Researcher: What are we looking at, and how does the starting design sit on its target?

Modeller: The target is an HTH iclR-type domain-containing protein from Bacillota, possibly one domain of a longer chain. The binder is a nanobody. Residues are numbered straight along each chain, not by an antibody scheme.

Target sequence: MKLTPAKLRYLLTIAALEKTGDGIRCIDIAVQLGVSRASACRMLSAFAGEGILSQEPDRTVRLTEAGRRMAQGYEDRFGQLYPFFHETLELSPYDARECAMALCASLSQGSMTALCESLDMKAGLPGC

Starting nanobody: QVQLVESGGGLVQAGGSLRLSCAASGSISRFNVLGWYRQAPGKQREVVATSLISGSTKYADSVKGRFTISRDNDKNTVDLQMNNLKPEDTADYYCRALWVGVTEDPLDYWGQGTQVTVSS

Here is the predicted structure of the unmutated complex.
């Protein structure tokens, strides 16, 4: 399954906030991403309709098991790709994140796996 | 801020084993990549093993089948079990914790290193 870059930003942000242990509300996402509360609420509702999130009784949201597996898959790939762009290609932190995000959102799972396996693990170190 | 401290290095004969331990001063559960890297004299630092947030692990071809990385999020440790050591494994070994967020600057922490020497 491929996500748009916007959806991927939301998914990764939700996964990061969930690790703090606090309940997640639309406002928390909106503040983190610098988007309107209305936009965040629409995206969270869409994720709930897709089975990625569940609504809790206190109006917070949390990742479903399927949503968490999806998020962890993208978190892994983001962590594998960012060092290549930042360290090997010497892109700025901003550009490296944008490149990693774009690839994570655009490539099929098979293409992403092939790419990540072809990247040498040594590429995770800057020219030291 | 998270500090990483490696331990367990030393001198060992070829064919022997060592277990390196990396202790973090804070939670490691958020980091996208926890890893062990090494640098032999006169060479570039290279990745040895990584533990990804999903629980997936990756290894350099030169150590596959001999080294095992493990993380303990409760104890905030990342260990590297090194078996069947060879002289070419001689290096300074470094622990790394990397977190890359969507909107924030990355957090990239390195330990001071621990020396491993494998004699023939």
């Amino acid at each position: 399954m491929k996500l748009t870059p916007a959806k991927l930003r939301y998914l990764l942000t939700i996964a990061a906030l969930e690790k703090t242990g606090d309940g997640i509300r639309c406002i928390d996402i909106a503040v983190q991403l610098g988007v309107s509360r209305a936009s965040a609420c629409r995206m969270l509702s869409a994720f709930a309709g897709e089975g990625i999130l569940s609504q809790e009784p206190d109006r917070t949201v949390r990742l479903t098991e399927a949503g968490r597996r999806m998020a962890q898959g993208y978190e892994d790939r983001f962590g594998q790709l960012y060092p290549f762009f930042h360290e090997t290609l010497e892109l700025s932190p901003y550009d490296a994140r944008e490149c990693a995000m774009a690839l994570c959102a655009s490539l099929s799972q098979g293409s992403m796996t092939a790419l990540c396996e072809s990247l040498d693990m040594k590429a995770g170190l800057p020219g030291c | 801020q998270v500090q990483l401290v490696e331990s367990g290095g030393g001198l060992v004969q070829a064919g022997g084993s060592l277990r390196l331990s990396c202790a973090a001063s804070g939670s490691i559960s958020r980091f996208n990549v926890l890893g062990w890297y090494r640098q032999a004299p006169g060479k570039q630092r290279e990745v040895v093993a990584t533990s990804l947030i999903s629980g997936s692990t990756k290894y350099a071809d030169s150590v596959k089948g001999r080294f095992t990385i493990s993380r303990d999020n409760d104890k905030n440790t990342v260990d590297l079990q090194m078996n069947n050591l060879k002289p070419e494994d001689t290096a300074d070994y470094y622990c790394r914790a990397l977190w890359v967020g969507v909107t924030e600057d990355p957090l990239d922490y390195w330990g001071q290193g621990t020396q491993v020497t494998v004699s023939s």

In the starting model, CDR2 lies along a helical stretch of the target around D76: the binder's L52 packs on D76 and Q80, I53 packs on K19 and E75, and S54 hydrogen-bonds to D76. From CDR1, N32 bonds to the backbone of E75 and V33 packs on G79. CDR3 reaches further, with V102 against the target's R9, L12 and M101, and R96 in a salt bridge with E87. D108 is less comfortable, since its negative charge lies close to that same E87.

Researcher: How far can I trust this?

Modeller: Structures and outcomes alike are computed, not measured, so experiments could disagree with any of them.

Researcher: Start with three mutations together: L52→N and I53→Y in CDR2, and V102→D in CDR3. What do they replace?

Modeller: They replace the L52 and I53 contacts just described, I53's backbone hydrogen bond to D76, and V102's packing on R9, L12 and M101. The predicted effect is strongly negative, and the parent stays as it is. The prediction settles on no reliable placement, so there are no new contacts to read. An acid at 102 probably suits the greasy L12 and M101 poorly, but the three changes can't be separated.

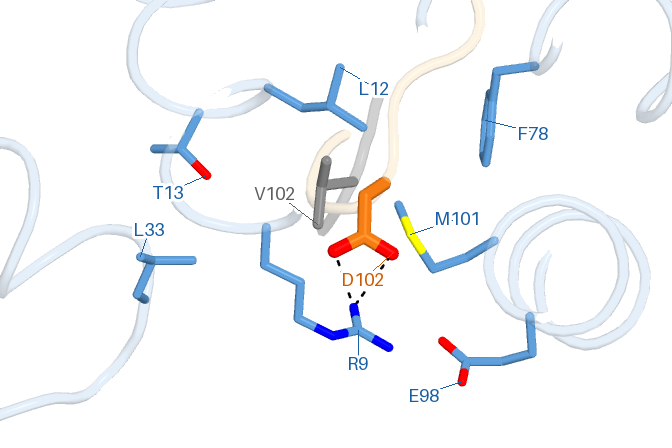
V102→D near target residues R9, L12, T13, L33, F78, E98 and M101, with the old side chain in gray, the new one in orange and the target in blue. Each close-up shows one of several predicted models, with close polar atoms joined by dashes; the discussion ignores those that don't recur across predictions.

Researcher: Next, L52→Y and S54→Y in CDR2 with V100→L in CDR3. V100 packs on the target's F78, Y82 and R97.

Modeller: And S54 holds D76 through both its side chain and its backbone. This variant is predicted to bind far more weakly, so the parent is unchanged. Again the binding position is unresolved. Tyrosine is much larger than serine and may not fit at 54, though any of the three could be responsible.

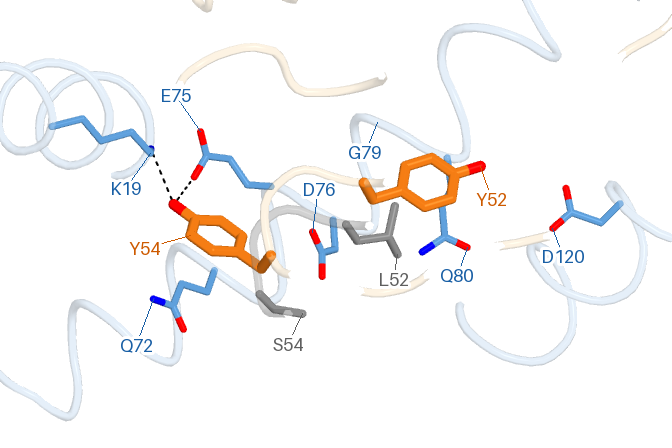
L52→Y and S54→Y beside target residues K19, Q72, E75, D76, G79, Q80 and D120.

Researcher: Take position 52 alone, then: L52→I, one greasy side chain for another.

Modeller: L52 packs on the target's D76 and Q80. The swap is predicted to be highly damaging, and leucine stays. No dependable pose emerges, so the contacts can't explain the result. Perhaps the different branching of isoleucine matters here.

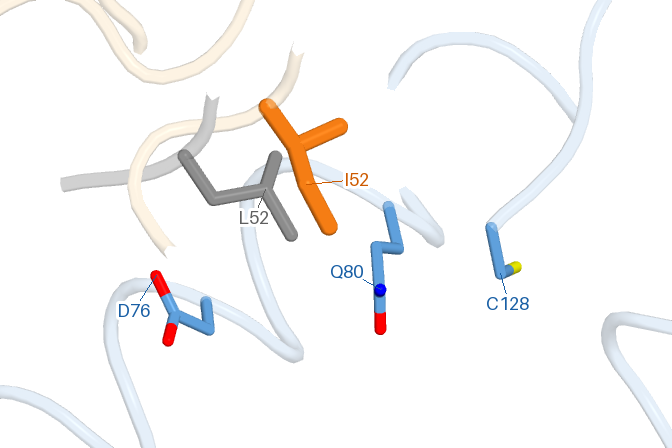
L52→I beside target residues D76, Q80 and C128.

Researcher: What about S54→R, R96→D and P106→F as a set?

Modeller: S54 bonds to D76, R96 pairs with E87, and P106, late in CDR3, packs on Y82 and P93. Together the mutations are predicted to weaken binding severely, and the parent carries on unaltered. The variant has no trustworthy placement. R96→D swaps a positive charge for a negative one near the target's E87, a likely source of repulsion, but the set doesn't isolate it.

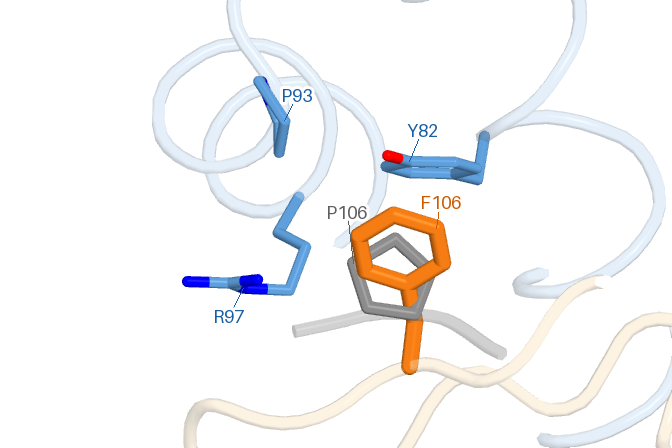
P106→F near target residues Y82, P93 and R97, with the variant laid onto the earlier design's pose.

Researcher: Then P106→W, by itself. Could a large aromatic ring use Y82 and P93 better than proline does?

Modeller: The prediction says no: the variant is expected to bind far more weakly, and P106 is kept. Its position on the target is uncertain, so no replacement contacts can be described. Tryptophan's bulk is the plainest suspect.

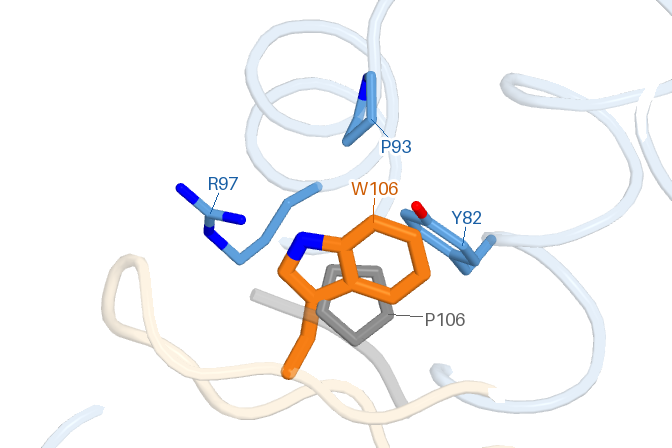
P106→W near target residues Y82, P93 and R97.

Researcher: Back to position 52, with L52→Y as the only mutation. It would replace leucine's packing on D76 and Q80.

Modeller: This variant is predicted to bind more tightly, and it becomes the parent. Y52 packs on the same two target residues. Around it, S56 gains a hydrogen bond to D76, K58 a salt bridge with D120, and R30 packing on K19, while N32 stops packing on G79. Tyrosine's ring, with its polar hydroxyl, probably suits this mixed surface. It also suggests that the earlier trio containing L52→Y failed because of its other changes or their combination.

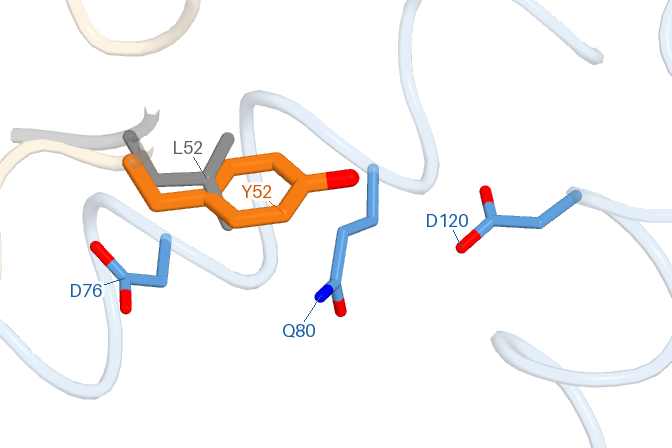
L52→Y beside target residues D76, Q80 and D120.

Researcher: With acids D76 and D120 nearby, how does Y52→R do?

Modeller: Y52 packs on D76 and Q80, and replacing it with arginine is predicted to be severely damaging. Y52 remains. The variant finds no settled pose. Opposite charge alone might have seemed attractive here, so the contacts leave this unexplained; losing the aromatic ring may be part of it.

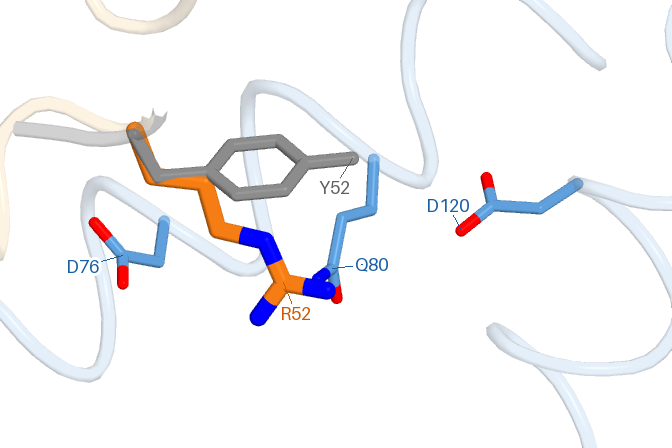
Y52→R beside target residues D76, Q80 and D120, with the variant laid onto the earlier design's pose.

Researcher: Now S54→G, which removes the side chain altogether.

Modeller: In the parent, S54 packs on Q72 and bonds to D76 through both side chain and backbone. The predicted effect is strongly negative, so serine stays. G54 keeps only the backbone bond. N32's bond to the backbone of E75 and K58's salt bridge with D120 also disappear, while Y52 picks up packing on G79. The lost serine hydroxyl is a likely contributor.

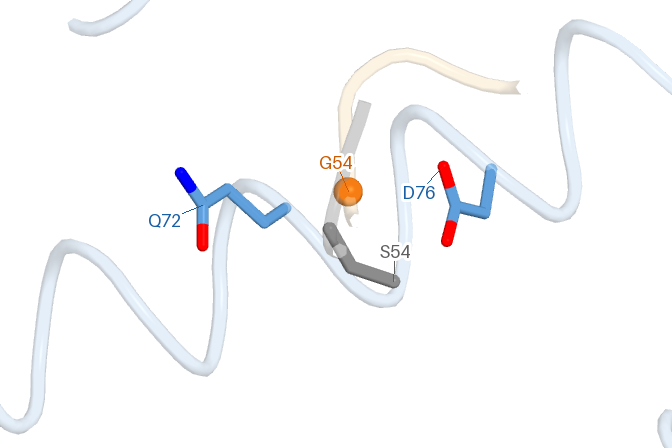
S54→G beside target residues Q72 and D76.

Researcher: And S54→D, which is still small and polar?

Modeller: It faces the same job, holding D76 and packing on Q72. It is predicted to bind far more weakly, and the parent keeps S54. D54 retains the backbone bond, but its side chain brings a negative charge close to the target's own acid, D76. Repulsion is the likely reason, and new packing by N32 on E75 and by W99 on A16 and E75 doesn't make up for it.

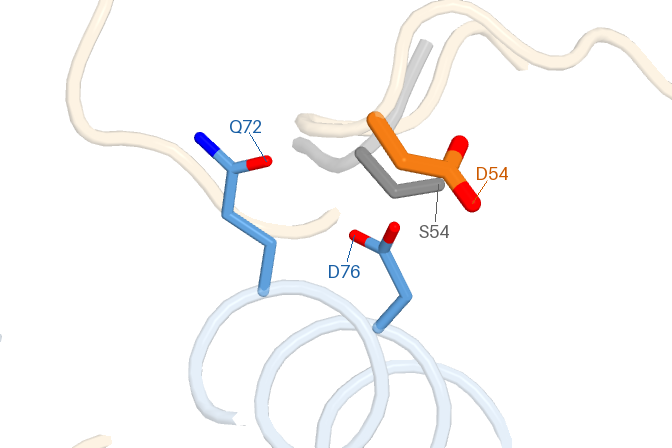
S54→D beside target residues Q72 and D76.

Researcher: In CDR3, V102→I adds just a little greasy bulk. V102 packs on R9, L12 and M101, and its backbone bonds to R97.

Modeller: The mutation is predicted to be tolerated, with essentially no change in binding. It isn't carried forward. I102 keeps the three packing contacts and adds F78, but the backbone bond to R97 is gone. Those changes may simply offset each other.

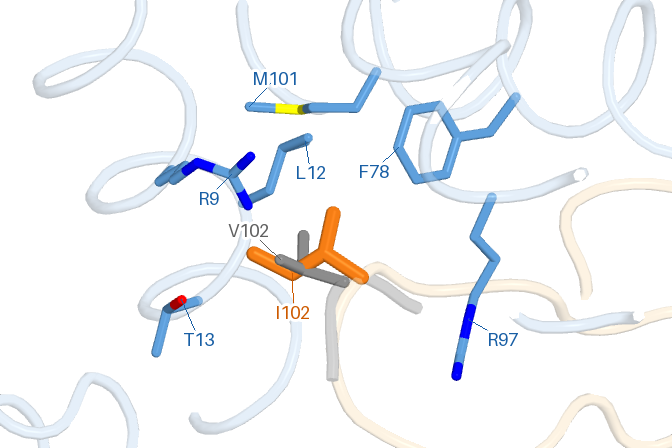
V102→I among target residues R9, L12, T13, F78, R97 and M101.

Researcher: Try V33→S, S54→H and D108→N together. The last would remove the like charge near E87.

Modeller: V33 packs on G79, and S54 has its D76 bonds and Q72 packing. The combination is predicted to be highly damaging, so all three originals stay. With no reliable pose, any benefit from D108→N can't be judged. Histidine's greater size at 54 may be a problem, but nothing here isolates it.

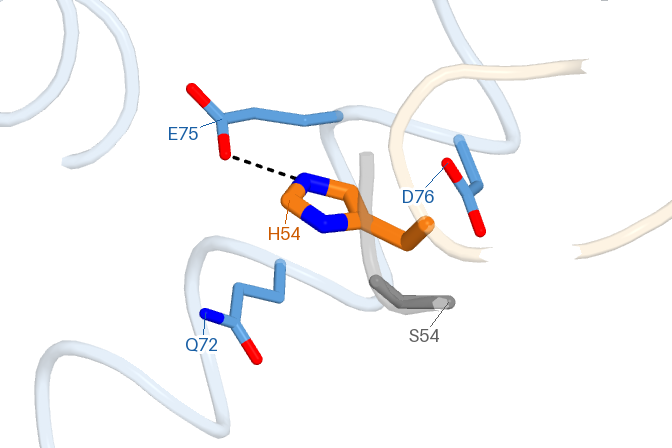
S54→H beside target residues Q72, E75 and D76.

Researcher: G101→D comes next, beside V102. Does G101 do much?

Modeller: It makes only slight contact with the target's F78 and R97. Even so, the variant is predicted to bind more weakly, a plain loss but not a collapse, and G101 stays. D101 makes equally slight contact with A16, F78 and R97. V102 gains packing on F78, but E104 loses its hydrogen bond to Q32, which may account for some of the drop.

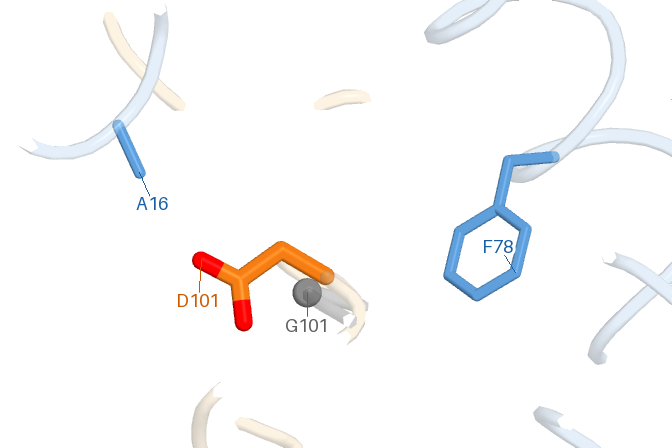
G101→D near target residues A16 and F78.

Researcher: How about I53→H, L98→I and T103→Y?

Modeller: I53 packs on Q72 and E75 and makes a backbone bond to D76; L98 packs on P83; T103 bonds to Q32. Changing all three is predicted to weaken binding drastically, and the parent is retained. The model can't place the variant firmly. Tyrosine is much bulkier than threonine at 103, but the cause could lie at any of the three positions.

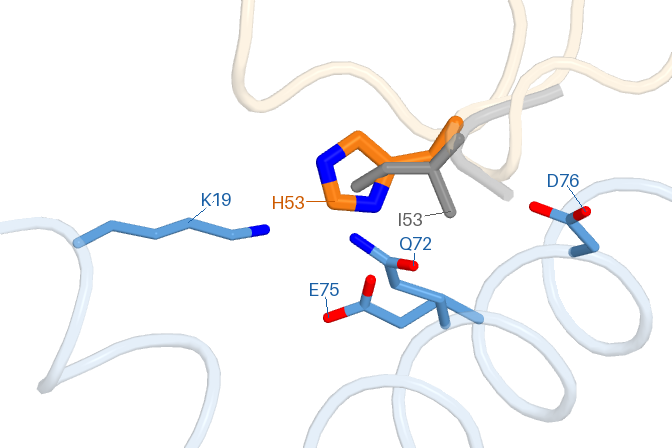
I53→H beside target residues K19, Q72, E75 and D76.

Researcher: Then S29→R in CDR1, Y52→W in CDR2 and T103→I in CDR3.

Modeller: S29 only grazes K19, Y52 packs on D76 and Q80, and T103 bonds to Q32. The predicted effect is strongly negative, so none is adopted. Yet W52 packs on D76, G79, Q80 and P126, and I103 on T13, A16, L17 and Q32, while R29 finds no lasting partner. What goes missing is polar: the bonds from T103 and E104 to Q32, and from S56 to D76. Those losses may outweigh the extra packing.

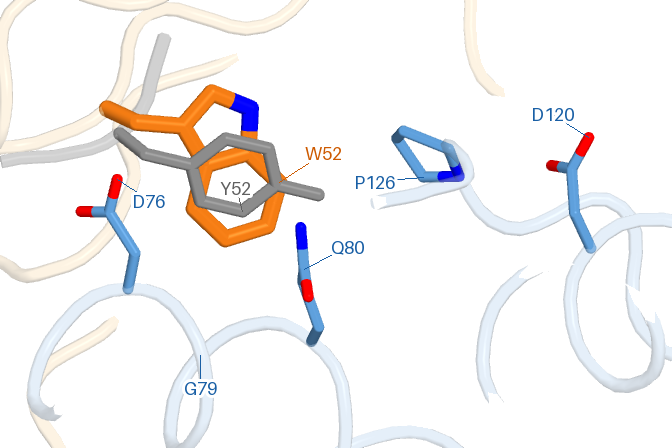
Y52→W beside target residues D76, G79, Q80, D120 and P126.

Researcher: V100→P changes the middle of CDR3. V100 packs on F78, Y82 and R97.

Modeller: It is predicted to be advantageous, and P100 joins Y52 in the parent. P100 still packs on F78 and Y82 but not R97. T103 now bonds to the backbone of Q32, while R30 loses K19, V102 loses M101 and P106 loses Y82. The contacts alone don't explain the gain; proline's stiffness may help hold the loop in shape.

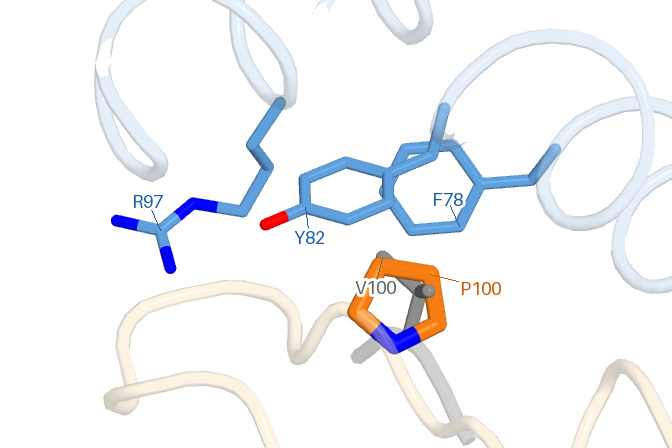
V100→P beside target residues F78, Y82 and R97.

Researcher: On that parent, consider V33→L, S54→Y and E104→Y.

Modeller: V33 packs on G79, S54 bonds to D76 through side chain and backbone, and E104 bonds to Q32 and, through its backbone, to R97. The trio is predicted to bind far more weakly, and the parent holds. Y54 gains bonds to K19 and E75 and packs on Q72, E75 and D76, but both of serine's bonds to D76 vanish, as does I53's backbone bond there. Y104 and L33 make only glancing contact. Losing that polar grip on D76 may matter most, though the changes came together.

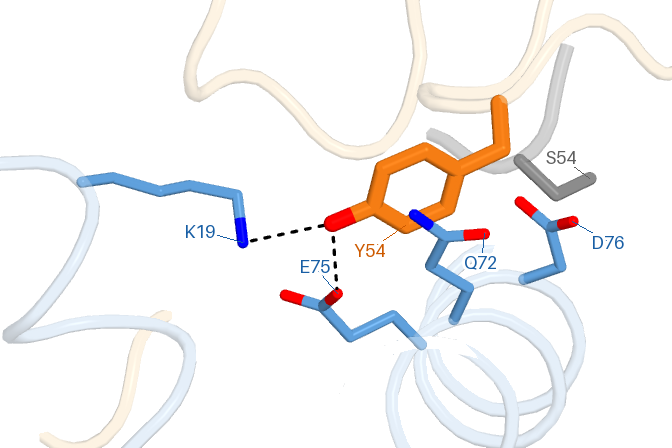
S54→Y beside target residues K19, Q72, E75 and D76.

Researcher: And N32→L, I53→T and S56→F?

Modeller: N32 bonds to the backbone of E75, I53 packs on Q72 and E75 with a backbone bond to D76, and S56 bonds to D76. This variant is predicted to bind more tightly, and all three mutations enter the parent. L32 packs on E75, F78 and G79, T53 keeps all of I53's contacts, and F56 lightly touches D76 and Q80. K58 gains a bond to Q80, W99 packs on A16, and V102 regains M101. L32's greasy contact with F78 may help, but the credit can't be divided.

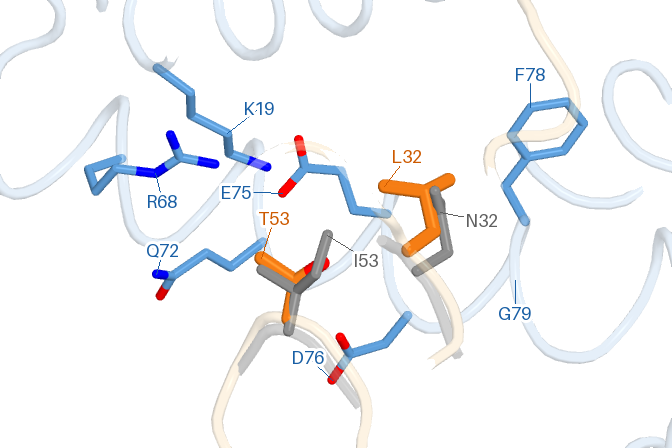
N32→L and I53→T beside target residues K19, R68, Q72, E75, D76, F78 and G79.

Researcher: Which design stands as the overall best?

Modeller: That last one, carrying N32→L, L52→Y, I53→T, S56→F and V100→P. It is predicted to bind far more tightly than the starting design, with a confidently modelled interface.

Best design: QVQLVESGGGLVQAGGSLRLSCAASGSISRFLVLGWYRQAPGKQREVVATSYTSGFTKYADSVKGRFTISRDNDKNTVDLQMNNLKPEDTADYYCRALWPGVTEDPLDYWGQGTQVTVSS

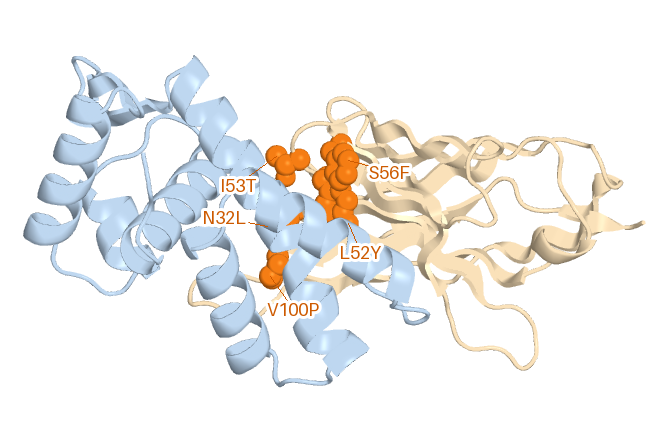
The whole final complex, with the target in pale blue, the binder in pale orange and the side chains that differ from the start as orange spheres.

Researcher: So what does this target want from a binder?

Modeller: The predictions favor a polar grip on D76 flanked by well-fitted packing. At binder position 54, keep serine: glycine and aspartate each fail alone, and every larger residue tried there fails in company. Avoid placing an acid against D76. At 52, tyrosine is favored over leucine; isoleucine and arginine fail alone, while asparagine and tryptophan fail only within combinations.

In CDR3, position 102 wants a medium-sized greasy side chain against R9, L12 and M101. Valine and isoleucine do equally well, and aspartate is doubtful. Proline is favored at 100, and P106 should not become tryptophan. Leave G101 free of an acid. R96 opposite E87 looks worth keeping, though its reversal was tried only alongside other changes.

Leucine at 32, threonine at 53 and phenylalanine at 56 are favored as a set, with their separate values unknown. D108 still sits near E87, and whether relieving that clash would help remains open. Above all, more contact isn't automatically better: the predictions repeatedly turn down bulkier side chains, even some that gain packing.